Client: What chemical problem does this site on the DUF4494 family protein from Prevotellamassilia timonensis pose for a binder?

Consultant: It combines strands, helices and loops, with charged, polar and aromatic side chains close together. A binder has to fit that mixed surface and compensate for the water it displaces. Nothing here has been assayed, so all structures and effects on binding are a model's predictions.

Client: Here is the target: MQKIIQTIECSVRYVKMQPDGRTLDAREVWLVEAYSYGEAQSCLGLALSQYAQDGADGLFVQQMKSVYYAEHLTDDEAAKQRYWRVRVKLTDRNHDTGKESSVTQQWLVRADTMGRATKLATETMGDSCEMVAVTELKYNGYIER

And here is the starting minibinder, 70 residues long: MKKSKNDLNNSDLELSYDEKGVLGVIVDDKEYEIVSDDPKEVLKKIKKIAGKKAEDYGVSLSVVKNMMKR

Predicted starting complex, target first:
Amino acid sequence: MQKIIQTIECSVRYVKMQPDGRTLDAREVWLVEAYSYGEAQSCLGLALSQYAQDGADGLFVQQMKSVYYAEHLTDDEAAKQRYWRVRVKLTDRNHDTGKESSVTQQWLVRADTMGRATKLATETMGDSCEMVAVTELKYNGYIER
Amino acid sequence: MKKSKNDLNNSDLELSYDEKGVLGVIVDDKEYEIVSDDPKEVLKKIKKIAGKKAEDYGVSLSVVKNMMKR
């Protein structure tokens, strides 16, 4: 059976060293692409240990949640990446029965503003697709595979 | 798409650990709580609750120990 890349939302806590030598009790949410929760934990250690006062041993994973986004869109021109969840409704009508059905998807969009995220999502959407909501996701980073 | 393409609640497995020492598991929209200070016992209970999903998402003793350490 082939392993599948998972998208895992991880909440982490650590004492983060600042450039000025001060520390803070950081609570961060990272999106991690990995084959498993164990791999995601390792990826977080690699990415964050240099900023953690006690290295990887001081990194505490408080939550791990598998998530699914039907689309992953990135504005390549964004100066600062922010993360947006776009909720879209796809409507289909069965011409044989006249029944109308709809499904809702969540799209992950990386862009520096809500307007840019909305524009990118709209440019990707088809005619039978309706944007229902746009919400900023408070991710501190995204570890891609 | 691969799975759960139409579900607004698009999470197969969620693990959390609170300050009161309660490990939460959410699977198939059902919430479970595990209260134990032994990571091996916690892992055993996670596997019982989540079944194949614990294996599919790679929930190991290392993951549990990390979540439970202070």

How do they meet?

Consultant: The binder's first strand pairs its backbone with target Gln62, Met64 and Ser66. The loop before it lies near target Lys65 and Arg87, and the binder's second and third helices reach target Tyr37 and Gln41. Each replacement is compared with the working design, meaning the best so far.

Client: The first round is S11V. In that binder loop, Ser11 rests against target Lys65 and hydrogen-bonds to the backbone of target Ser66. What happens?

Consultant: It ranks worse and is dropped. No reliable bound arrangement emerges. Valine lacks the hydroxyl, and its branching right beside the backbone may suit this loop poorly.

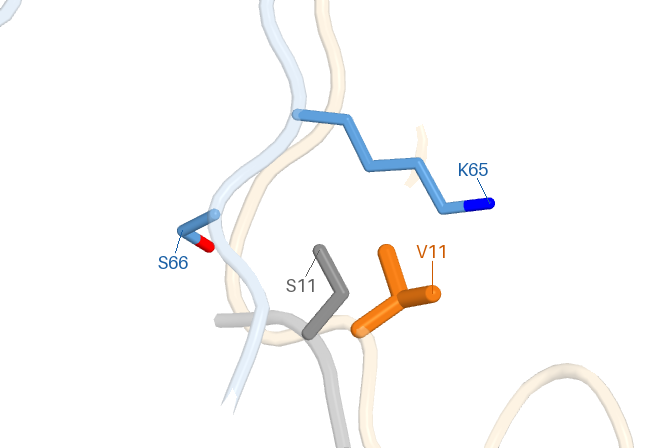
Binder S11V beside target Lys65 and Ser66, with the old side chain gray, the new one orange and target residues blue. Throughout, dashed lines are the polar contacts of just the one model drawn; a bond that most other predictions lack is treated as absent in the text.

Client: What about E14V, in the first strand? Binder Glu14 hydrogen-bonds to target Gln63 and lies against both Gln63 and Lys65.

Consultant: That ranks far better and becomes the working design. Valine touches both neighbors without the hydrogen bond. It probably helps by favoring strand geometry and offering a nonpolar surface to the carbon stems of those target side chains.

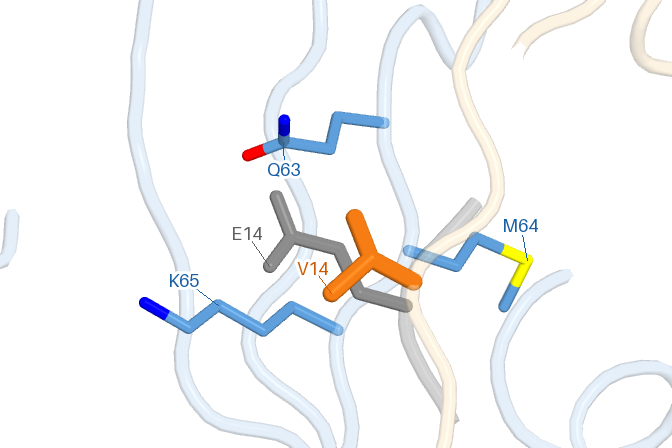
Binder E14V with target Gln63, Met64 and Lys65.

Client: Next door, binder Leu15 contacts target Tyr37 and pairs its backbone with target Met64. How does L15Q fare?

Consultant: It ranks far worse, so leucine stays. The model cannot place the binder with confidence. A polar amide is probably a poor substitute for a hydrocarbon against that aromatic ring.

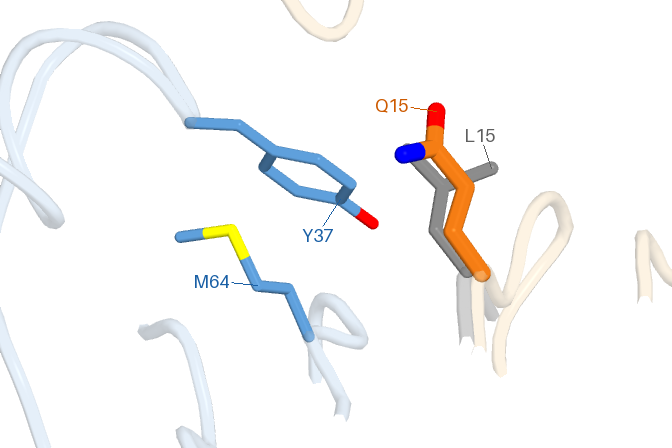
Binder L15Q with target Tyr37 and Met64.

Client: And S11I? Binder Ser11 now hydrogen-bonds to both the backbone and side chain of target Ser66, while still touching Lys65.

Consultant: The design ranks far worse, and serine is retained. Isoleucine keeps the Lys65 contact but loses the bonds to Ser66. Like valine, it branches beside the backbone, which may constrain the loop while supplying no new contact in return.

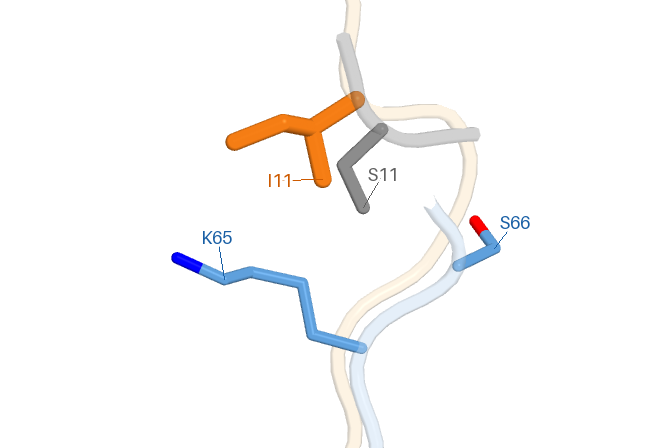
Binder S11I with target Lys65 and Ser66.

Client: In the binder's third helix, Ser62 only grazes target Gln41. What does S62N do?

Consultant: It ranks better and is carried forward with Val14. Asparagine hardly reaches Gln41 either, but binder Met67 now settles against target Met64. The benefit may be indirect, through a small adjustment of the helix.

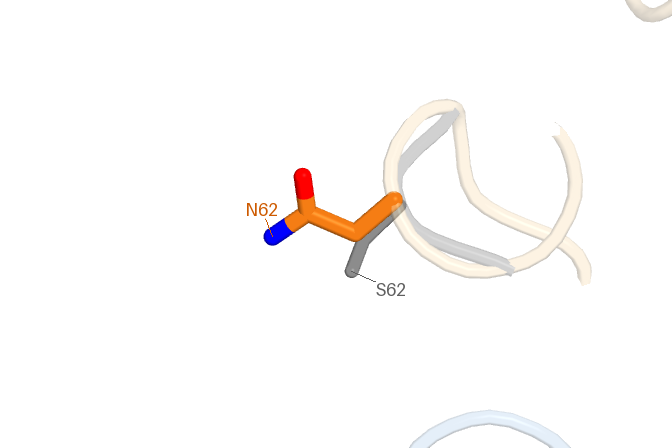
Binder S62N, with no target residue near enough to draw.

Client: This round applies L15Q to the updated design, where binder Leu15 still meets target Tyr37 and the Met64 backbone. What is the result?

Consultant: Once more it ranks far worse and is discarded, with no dependable placement of the binder. The same result in both backgrounds supports a need for nonpolar packing here.

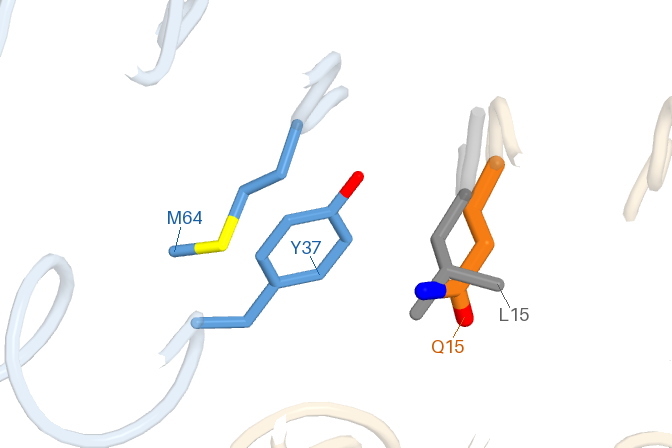
Binder L15Q alongside target Tyr37 and Met64.

Client: Binder Tyr17, in the first strand, pairs its backbone with target Gln62. How about Y17F?

Consultant: Phenylalanine ranks worse, so tyrosine remains. The backbone pairing survives, but binder Lys69 loses its hydrogen bond to the backbone of target Ala56. The hydroxyl may matter indirectly, though the local contacts do not show how.

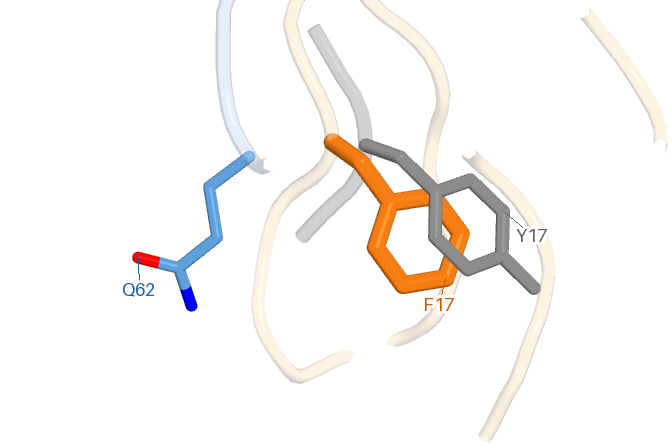
Binder Y17F with target Gln62.

Client: Then V63S, in the third helix. Binder Val63 sits against target Tyr37 and Gln41, and its backbone hydrogen-bonds to Gln41.

Consultant: This ranks far worse and is set aside. The predicted complex becomes uncertain. Serine is smaller and polar, so it likely removes nonpolar cover from Tyr37 that helps seat the helix.

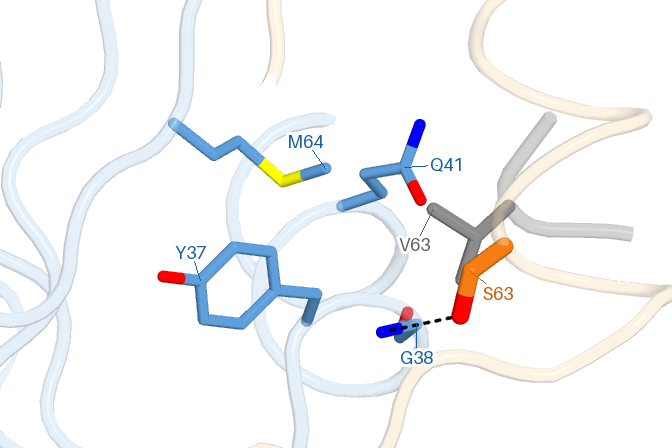
Binder V63S with target Tyr37, Gly38, Gln41 and Met64.

Client: What of V14Q? Binder Val14 currently lies against target Gln63 and Lys65.

Consultant: Valine keeps its place, because glutamine ranks far worse. It touches the same neighbors, while binder Arg70 comes near the like-charged target Arg13. Since both glutamate and neutral glutamine trail valine, the preference probably reflects a compact, nonpolar strand former more than the removal of a charge.

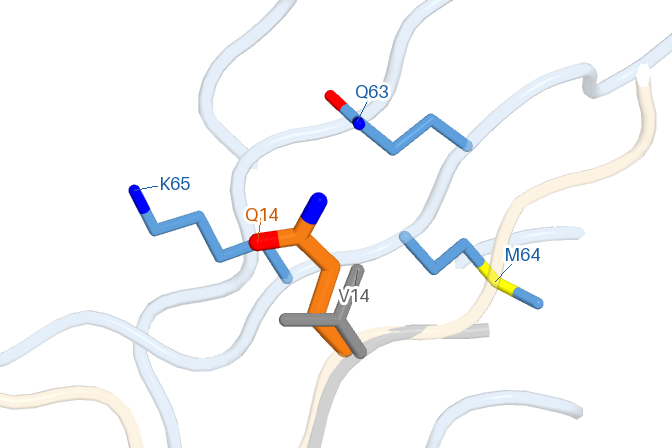
Binder V14Q with target Gln63, Met64 and Lys65.

Client: In the second helix, binder Tyr57 contacts target Gln6, Tyr37 and Ser66, and shares a backbone hydrogen bond with Tyr37. Where does Y57Q land?

Consultant: It ranks far worse and is not kept. Glutamine hydrogen-bonds to Gln6 and preserves the Tyr37 contacts, but no longer packs against Gln6 or Ser66. Binder Ser11 loses its contact with target Lys65, and binder Ser11 and Asp12 each lose a hydrogen bond to Ser66. Nonpolar bulk here may help support that loop.

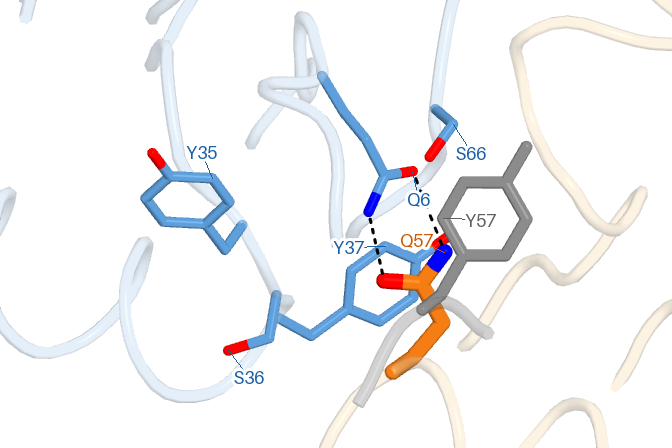
Binder Y57Q with target Gln6, Tyr35, Ser36, Tyr37 and Ser66.

Client: Binder Leu23, in the second strand, has no consistent contact with the target. What comes of L23F?

Consultant: It ranks better and joins the working design. Phenylalanine makes no lasting target contact either, so the interface does not explain the gain. The larger ring might improve packing within the binder.

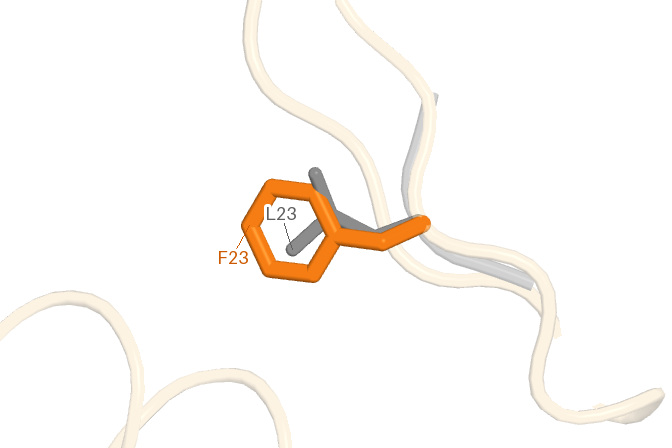
Binder L23F, with no target residue close enough to show.

Client: And L61V? Binder Leu61, in the third helix, also lacks a regular partner on the target.

Consultant: The ranking is about the same, and leucine stays. Valine finds no partner either. A salt bridge between binder Asp7 and target Arg87 disappears, at little apparent cost.

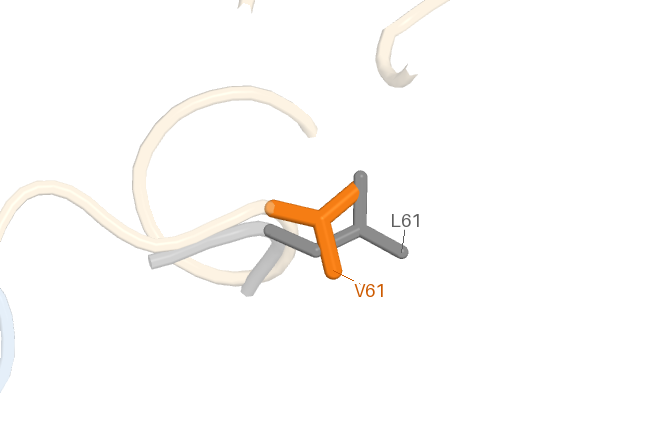
Binder L61V, with no target residue within drawing range.

Client: The next round is Y32H. Binder Tyr32 sits in the third strand, without persistent target contact.

Consultant: It ranks roughly level, leaving the working design unchanged. Histidine does not engage the target, and the bridge from binder Asp7 to target Arg87 drops out again, suggesting that it is dispensable.

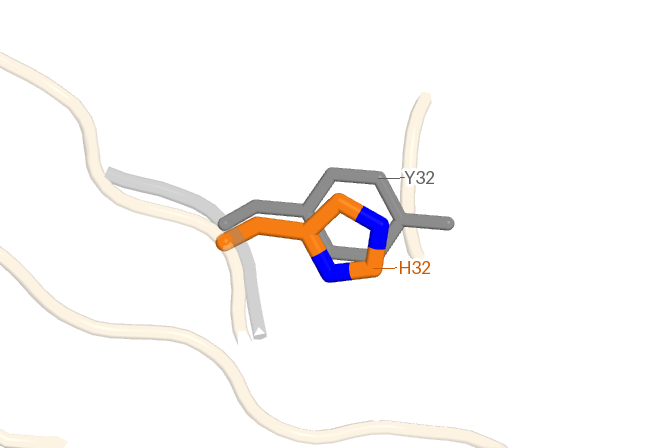
Binder Y32H, with no target residue near enough to appear.

Client: How does Y57L compare? Binder Tyr57 still touches target Gln6, Tyr37 and Ser66, with its backbone bond to Tyr37.

Consultant: Leucine ranks about the same, so tyrosine is retained. All those contacts persist, while binder Val59 gains contact with target Tyr37 and binder Asn10 bonds to the backbone of target Tyr68. Taken with glutamine, this suggests that the position needs hydrophobic bulk, but not necessarily a ring.

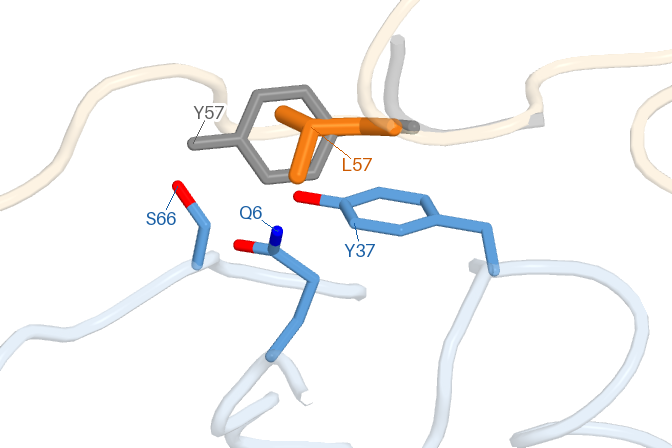
Binder Y57L with target Gln6, Tyr37 and Ser66.

Client: What about S11Y, where binder Ser11 touches target Lys65 and hydrogen-bonds to Ser66?

Consultant: It ranks about even and is not adopted. Tyrosine hydrogen-bonds to target Glu9 and lies against Glu9, Lys65 and Val67, while binder Asp12 gains a backbone pairing with target Ser66. These contacts may offset serine's lost bonds. Unlike valine and isoleucine, tyrosine also has no branch at its first side-chain carbon.

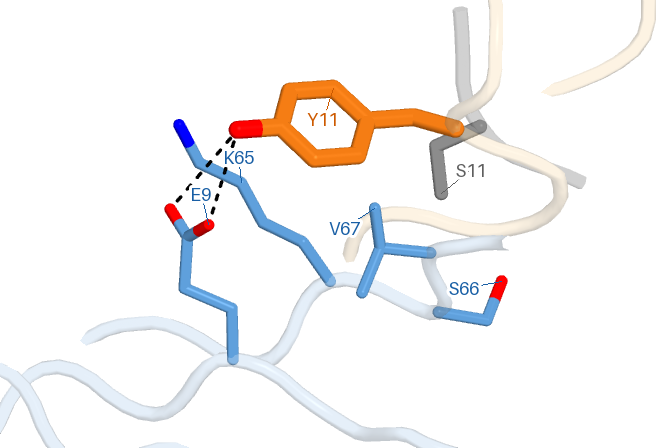
Binder S11Y with target Glu9, Lys65, Ser66 and Val67.

Client: In the same loop, binder Asp7 rests against target Arg87 and forms a salt bridge with it. What does D7Y give?

Consultant: It ranks worse, and aspartate stays. The binder shifts, with its new tyrosine touching target Ile5, Glu33, Tyr68 and His72 and hydrogen-bonding to Glu33. Binder Ser4 and Lys5 gain contacts too, but Ser11 loses its hold on target Lys65 and Ser66. That displacement is a likelier cause than the missing salt bridge.

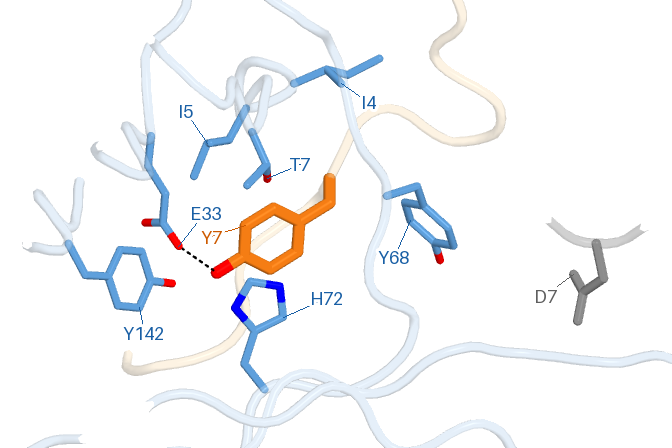
Binder D7Y, with the old binder laid onto the new pose, near target residues including Ile5, Glu33, Tyr68 and His72.

Client: Which design comes out best overall?

Consultant: The one carrying E14V, S62N and L23F. It ranks far better than the start, and its interface is predicted with confidence. Its sequence is: MKKSKNDLNNSDLVLSYDEKGVFGVIVDDKEYEIVSDDPKEVLKKIKKIAGKKAEDYGVSLNVVKNMMKR

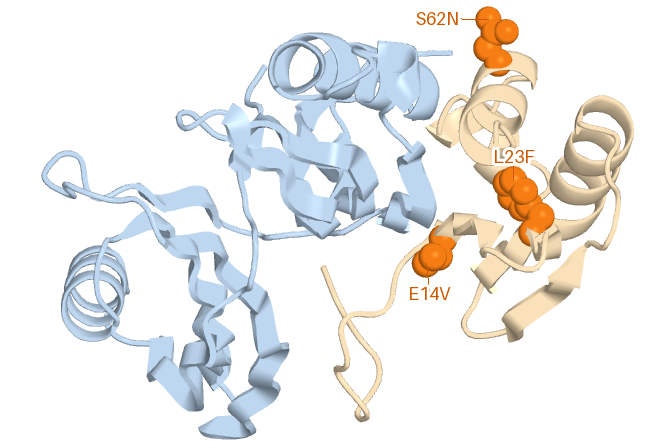
The whole final complex, with the target pale blue, the binder pale orange and side chains that differ from the start as orange spheres.

Client: So what does this target want from a binder?

Consultant: The predictions favor a strand whose Leu13, Leu15 and Tyr17 pair their backbones with target Ser66, Met64 and Gln62. They also favor nonpolar cover around target Tyr37, supplied by binder Leu13, Leu15, Val63 and either tyrosine or leucine at position 57. Binder position 14 does best with compact valine, even between polar target neighbors, and position 17 prefers tyrosine to phenylalanine.

Around that core, binder position 11 accepts serine or tyrosine, each able to hydrogen-bond to the target. Binder Asn62 and Phe23 are favored, probably indirectly. Binder Glu19 forms modelled salt bridges with target Arg13 and Arg27, although no replacement tests their value.

The predictions argue against polar replacements at binder positions 14, 15, 57 and 63, against valine or isoleucine at 11, and against gaining peripheral contacts at the price of pulling the binder's loop away from target Lys65 and Ser66.